The target is dephospho-CoA kinase from Planctomycetota: MSDKKILAVVGMAGSGKSTAVDLLVQKYQMPYIYFGDITLQEMKNRGLEPGQDNEKKTRVALREQHGMGAYAKLSLPKINEHLETNNYVLLDGLYSWSEYTFLRQNTNVPLILLAVIAKRGVRYERLQNRPTRPLSAEESEKRDFAEIEQIEKGGPIALCDYYITNDGTLENFQTQLEQLTQELGIVVG

The starting binder is a nanobody, numbered sequentially along its chain: QVQLQESGGGLVQPGGSLTLSCAASGYTNNIRAMGWFRQAPGKENEGVAAIILTLDYTTYADSVKGRFTISRDNAKDTVYLRMNSLKPEDTAIYYCASSLNSRQDQEYFRYWGQGTQVTVSS

Modelled complex:
Amino acid sequence: MSDKKILAVVGMAGSGKSTAVDLLVQKYQMPYIYFGDITLQEMKNRGLEPGQDNEKKTRVALREQHGMGAYAKLSLPKINEHLETNNYVLLDGLYSWSEYTFLRQNTNVPLILLAVIAKRGVRYERLQNRPTRPLSAEESEKRDFAEIEQIEKGGPIALCDYYITNDGTLENFQTQLEQLTQELGIVVG
Amino acid sequence: QVQLQESGGGLVQPGGSLTLSCAASGYTNNIRAMGWFRQAPGKENEGVAAIILTLDYTTYADSVKGRFTISRDNAKDTVYLRMNSLKPEDTAIYYCASSLNSRQDQEYFRYWGQGTQVTVSS
């Protein structure tokens, strides 16, 4: 059996999953795929101007064309390419149940879900206090519900293989992540 | 770690021009986006311009569109902000920042330079 693995970082908005991704990429030099780049590349291919309206239209169009697993489907060639020369590939932006199930059905290597978890109140406080586009608690709840109901975001989080908590200090978060990489046999590259 | 070093700030008259540069060093292979942010006295940080390095995909704040241009060196570890038609409102500390993803909100930029002062006197 190959010892190659796909590691996907999942979590609700404000949980700090981008911090986990940054730490993994910086320390372990893991190959990295951000699903959102597919949207931006498609916008560029279509000649669309930058902006959130065009990003949203493009996401809808890609999902209409390829189904709710679109981003996983379109990423699979790059995933396989990275795994030819690396033992790991890190996925960011895997949100939906359909993306998870597509990858599970269409790859021969283990797909490991790492959930970054924070208490809902902590996430909402972070989103309210962030410097760019702060959200009220009410807006954050609407976003959570929309992401669960319309994007299927809850399934991959609920079925995580591992989780780390982000309710405290950055040092505690880093310690949990280091312990996890040791459990997974991920070594400094 | 990624380390960022800005240069090119200074004092300029309204209508003048400056070019800022930002050199990245350290673990730069995985940098996907670089951008410029600014903080005027007593104001919050705001995004000015950003570039997704692998796509040459650029974005600008409305307040600087048409006046500022973000660009990169072909060597890929240095970005520039050419600022034309400067106004007193552009006075701020300008920060270079980098990100491992293509999200452009300030919260996704993890690595920041020390900042360089731009002053447009009037």

Nothing here is measured: all structures and effects on binding are computed predictions.

Q: Does Gln106Arg impair the nanobody's predicted binding?

A: No, it stays about level, and the starting design remains the incumbent. Glutamine only grazes the target loop at Pro131 and Thr132, and arginine just brushes Thr132, so little seems to be at stake.

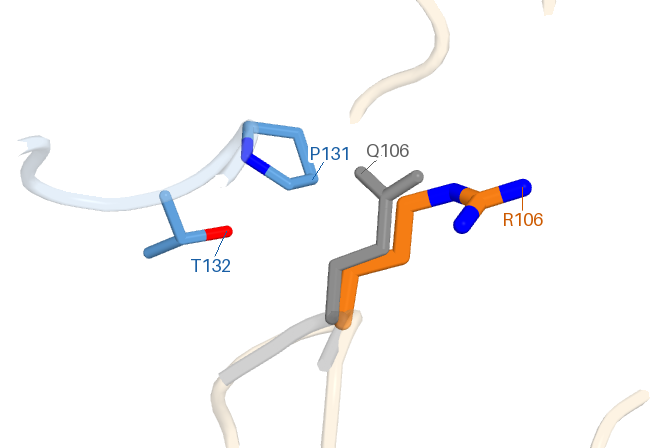
Gln106Arg beside target Pro131 and Thr132, with the old side chain gray, the new one orange and target residues blue. Only one of the repeated predictions is pictured each time, with dashes for its possible hydrogen bonds; a bond that most other predictions lack is treated as absent in the text.

Q: After Tyr57His, Asn101Ser and Tyr111Phe, does modelled binding go down?

A: Yes, steeply. The original residues rest against target Pro50, Tyr34 and Gln26, respectively. The variant cannot be placed reliably on the target, and no single mutation can be blamed.

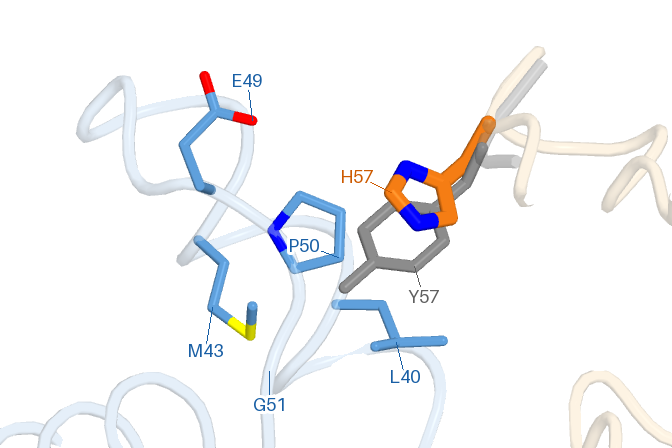
Tyr57His near target Leu40, Met43 and Pro50.

Q: Weaker or stronger: the prediction with Leu55Phe and Leu100Tyr?

A: Stronger, and this variant becomes the incumbent. In CDR2, Leu55 lies against target Leu40, while phenylalanine spans Asp37, Leu40 and Gln41 but gives up a backbone hydrogen bond to Lys44. In CDR3, Leu100 sits against target Asp22 and Val25, whereas tyrosine only skims Asp22 and Tyr32. Binder Tyr57 also gains hydrogen bonds to target Gly51 and Glu55. Broader coverage of the helix around target Leu40 may help, though neither mutation is tested alone.

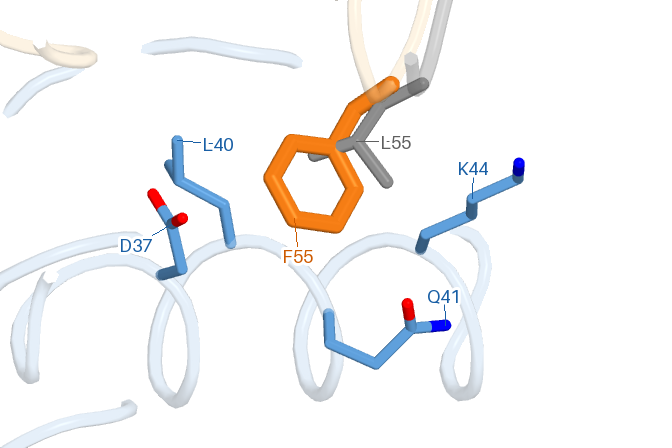
Leu55Phe with target Asp37, Leu40, Gln41 and Lys44.

Q: Is computed binding worse or better with Asp105Gly?

A: Better, and the mutation is kept. This CDR3 aspartate forms a salt bridge with target Arg133, while glycine hardly reaches Thr132. In exchange, the backbones of binder Phe55 and Asp56 gain hydrogen bonds to target Lys44. Glycine's small size or flexibility may let the nanobody settle more favorably.

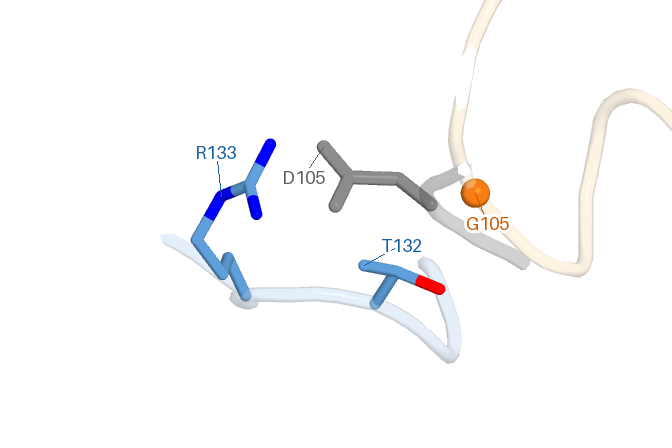
Asp105Gly beside target Thr132 and Arg133.

Q: Is Tyr111Phe expected to impair binding?

A: Yes, it is. The CDR3 tyrosine hydrogen-bonds to target Gln26, and phenylalanine, lacking the hydroxyl, makes only glancing contact. Binder Tyr27 also stops packing against that glutamine, so the hydroxyl appears useful in this background.

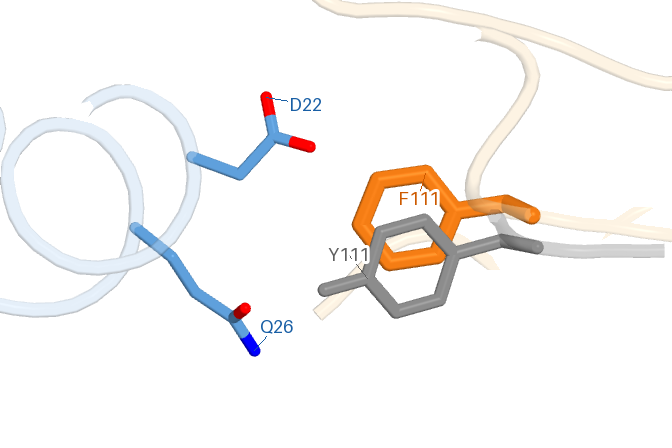
Tyr111Phe near target Asp22 and Gln26.

Q: With Thr59Ile, Asn101Ala and Glu107Asp, does predicted binding fall?

A: Yes, a long way. Position 59 stays against target Pro50, but alanine loses the asparagine's contact with target Tyr32. The shorter acid at 107 retains target Pro131 without the hydrogen bond to Thr132. Binder Arg103 also loses its hold on target Tyr34 and Asp92, suggesting a wider disturbance of CDR3.

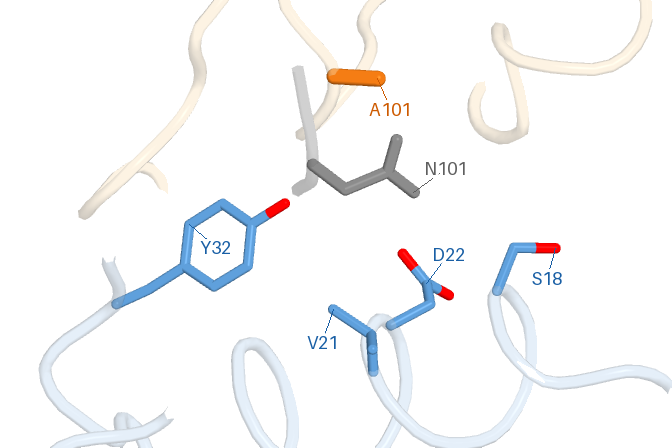
Asn101Ala among target Val21, Asp22 and Tyr32.

Q: Weaker or stronger: modelled binding with Asn29Ser, Arg32Tyr and Phe55Leu?

A: Weaker. Position 29 has no lasting contact either way. Binder Arg32 leans on target Tyr32, while its replacement meets target Asp37, which position 55 no longer covers. The whole pose shifts, making the cause hard to assign.

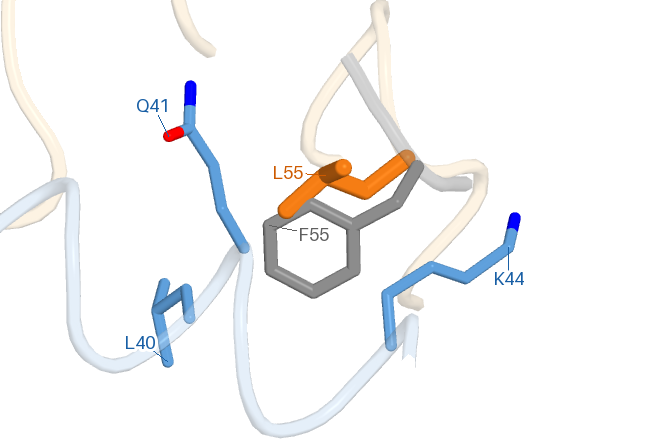
Phe55Leu near target Leu40, Gln41 and Lys44, with the old binder superimposed on the new pose.

Q: Is the prediction worse or better with Gly105Ser?

A: Worse. Glycine's faint contact with target Thr132 disappears, and serine finds no steady partner. The backbone bonds from binder Phe55 and Asp56 to target Lys44, which arrived with glycine, leave with it. This supports the idea that a side chain here alters how the nanobody sits.

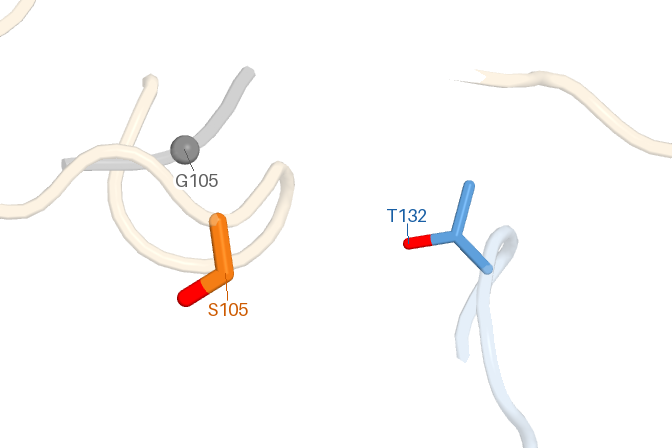
Gly105Ser beside target Thr132.

Q: Does Thr59Pro impair computed binding?

A: Yes, it does. The CDR2 threonine nestles against target Pro50, which proline scarcely reaches, and binder Asp56 loses its bond to target Lys44. Proline's constrained backbone may fit poorly here.

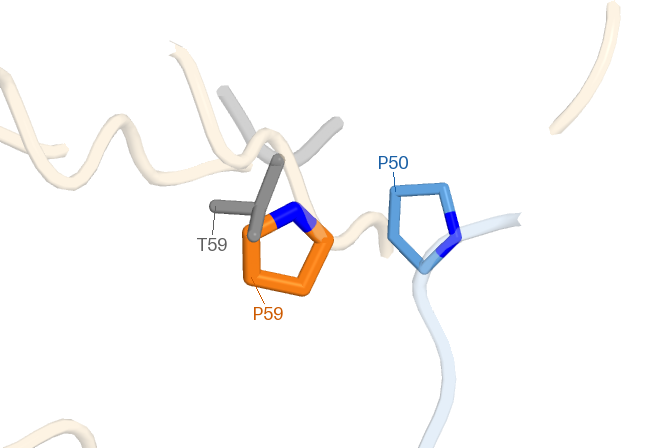
Thr59Pro beside target Pro50.

Q: After Tyr27Asn, Phe109Tyr and Tyr111Phe, does predicted binding go down?

A: No, it goes up, and all three mutations enter the incumbent. In CDR1, Tyr27 lies against target Gln26 and Gln29 and hydrogen-bonds to the latter, while asparagine merely brushes them. Position 109 has no persistent contact in either form, and Phe111 again forfeits the bond to target Gln26. The contacts do not explain the gain, but a mutation that hurts alone can evidently belong to a favorable combination.

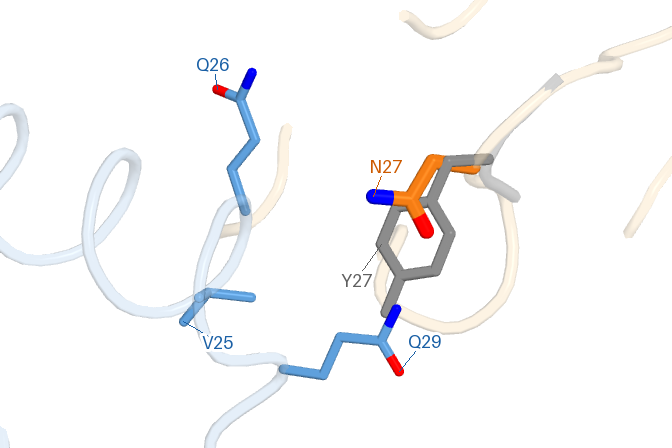
Tyr27Asn near target Val25, Gln26 and Gln29.

Q: Weaker or stronger: expected binding with Ile52Val, Arg103Ser and Arg110Leu?

A: Weaker. Position 52 remains marginal, near target Leu40. Serine is too short to reproduce Arg103's packing against target Tyr34 and has no charge for the salt bridge to Asp92. Leu110 replaces a hydrogen bond to target Gln26 with packing against Asp22 and Gln26. The lost polar interactions plausibly contribute.

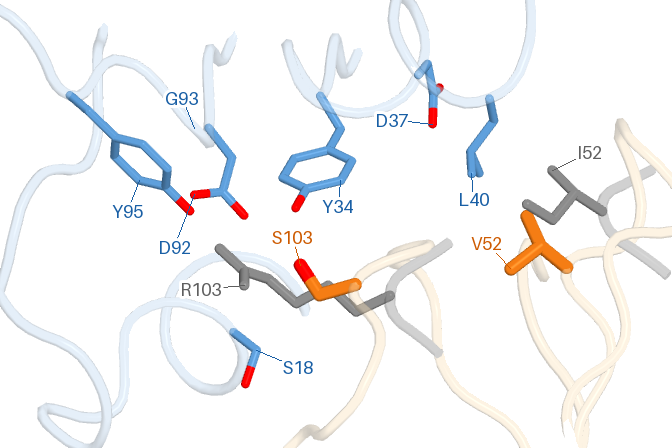
Arg103Ser and Ile52Val with target Tyr34, Asp37, Leu40 and Asp92.

Q: Is modelled binding worse or better with Phe55Tyr and Asp56Phe?

A: Much worse. Tyr55 keeps target Asp37, Gln41 and Lys44 but loses the hydrophobic contact with Leu40. Phe56 gives up the aspartate's backbone bond to target Lys44 and finds nothing in return. Either loss could matter.

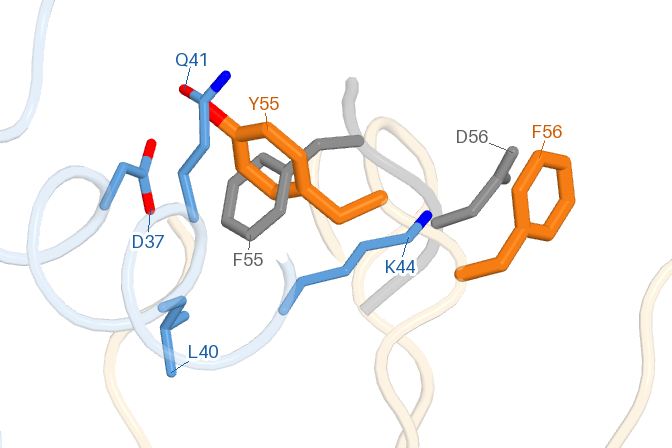
Phe55Tyr and Asp56Phe along target Asp37, Leu40, Gln41 and Lys44.

Q: Do Tyr57Gln and Glu107Ser impair predicted binding?

A: Yes, severely. Tyr57 touches target Leu40 and Pro50, and glutamine holds only Pro50. Glu107 lies along target Arg130 and Pro131 and hydrogen-bonds to Thr132, all of which serine loses. The smaller side chains seem to loosen separate patches at once.

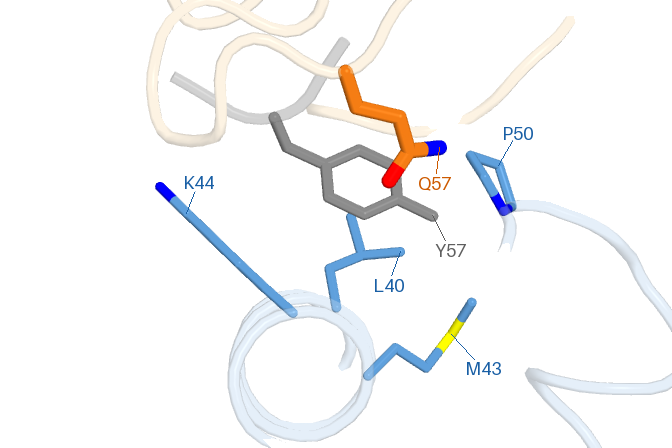
Tyr57Gln near target Leu40 and Pro50.

Q: With Arg32Ile, Tyr57Trp and Gly105Ile, does computed binding drop?

A: Yes, sharply, and no dependable pose emerges. Isoleucine cannot supply binder Arg32's salt bridge to target Asp37 or its hydrogen bond to the backbone of target Tyr32. Added bulk at 57, by target Pro50, and at 105, by target Thr132, may also interfere.

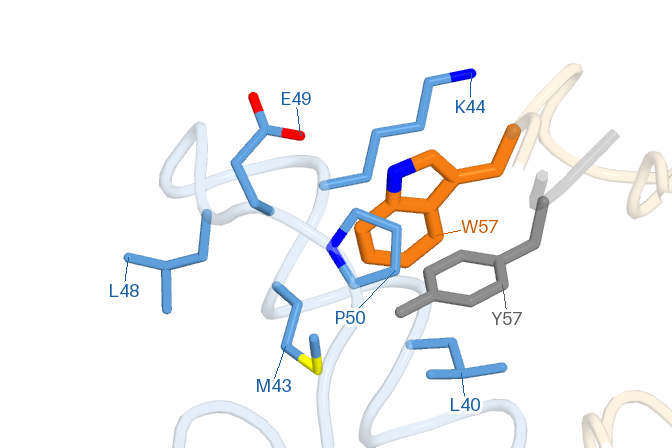
Tyr57Trp near target Leu40, Met43 and Pro50.

Q: Weaker or stronger: the prediction with Tyr57Glu and Ser102Lys?

A: Far weaker, with the nanobody's placement uncertain. Glutamate puts a charge where tyrosine meets the target's nonpolar Leu40 and Pro50. Lysine might seem to suit target Asp37, but it may be too long for the spot where serine hydrogen-bonds to that acid.

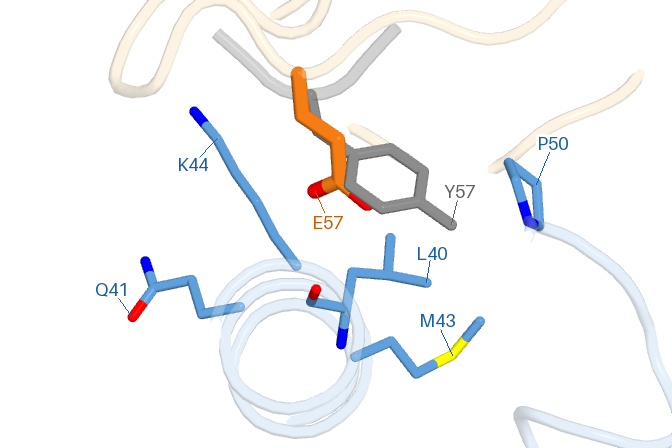
Tyr57Glu near target Leu40 and Pro50, with the variant superimposed on the earlier design's pose.

Q: Is binding expected to be worse or better with Phe55Arg and Gly105Asp?

A: Far worse, and there is no trustworthy structure to inspect. A charged chain replaces the ring covering target Leu40, and aspartate returns near target Thr132, undoing an earlier gain. Both may contribute.

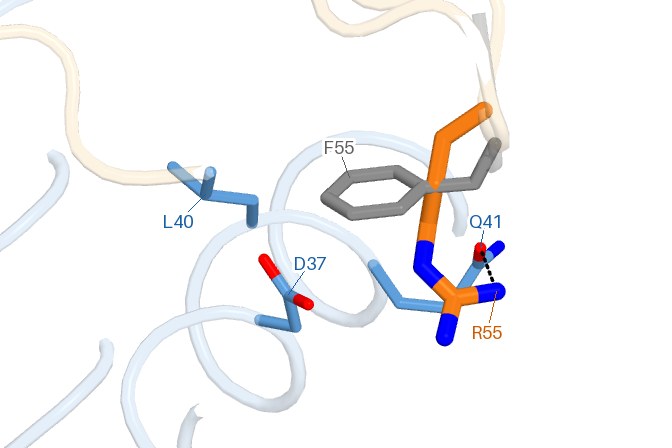
Phe55Arg beside target Asp37, Leu40 and Gln41.

Q: Do Ala33Leu, Phe55Leu and Tyr100Leu impair modelled binding?

A: Yes, they do. Position 33 makes no stable contact either way. Leu55 loses target Asp37, and Leu100 keeps only target Asp22, where tyrosine by now also covers Val25 and Gln26. This fits a preference for broad rings against these helices.

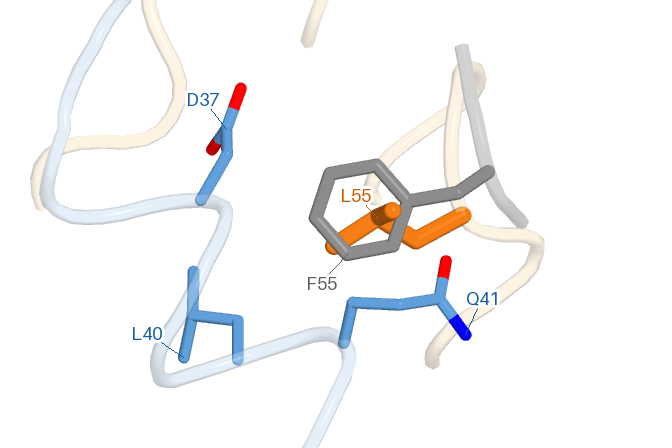
Phe55Leu beside target Asp37, Leu40 and Gln41.

Q: After Arg103Ala, does predicted binding go down?

A: Yes, drastically, leaving no reliable pose. Despite the like charge of target Lys17 nearby, arginine lies against Tyr34 and pairs with Asp92. Alanine has neither the reach nor the charge, and this lone mutation points to Arg103 as an anchor.

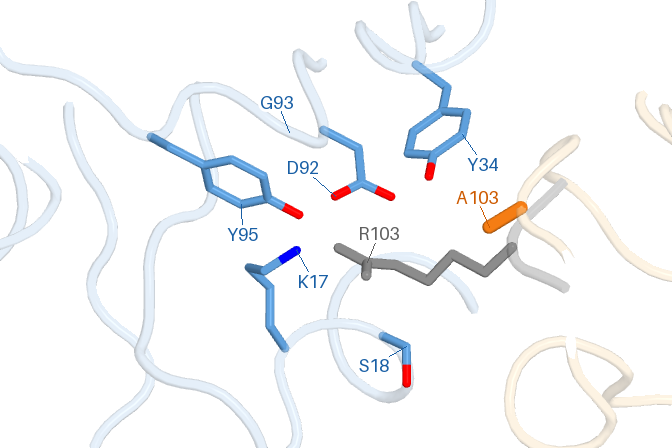
Arg103Ala among target Lys17, Tyr34 and Asp92.

The best design overall carries Tyr27Asn, Leu55Phe, Leu100Tyr, Asp105Gly, Phe109Tyr and Tyr111Phe: QVQLQESGGGLVQPGGSLTLSCAASGNTNNIRAMGWFRQAPGKENEGVAAIILTFDYTTYADSVKGRFTISRDNAKDTVYLRMNSLKPEDTAIYYCASSYNSRQGQEYYRFWGQGTQVTVSS

It is predicted to bind far better than the starting nanobody, with moderate confidence in the modelled interface.

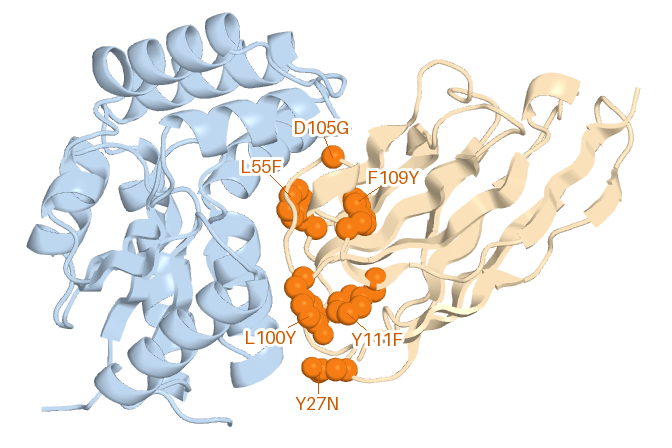
The final complex, with the target pale blue, the binder pale orange and side chains that differ from the start as orange spheres.

Q: What does this target want from a binder?

A: In CDR3, the predictions most clearly favor a long, positive arginine at 103, reaching target Tyr34 and Asp92, and glycine at 105. In CDR2, they prefer threonine to proline at 59, against target Pro50.

Evidence from combined mutations is less direct. It favors aromatic rings on the target's helices: binder Phe55 over target Leu40, Tyr57 between target Leu40 and Pro50, and Tyr100 along target Asp22, Val25 and Gln26. It also favors polar side chains of suitable length, with binder Arg32 and Ser102 engaging target Asp37, Asn101 at target Asp22 and Tyr32, and Glu107 reaching target Thr132.

The predictions argue against shortening Arg103, adding a side chain at 105 or placing proline at 59 and, more tentatively, against charges at 55 or 57 and shorter residues at 107. They accept phenylalanine at 111 alongside Asn27 and Tyr109, but disfavor it on its own.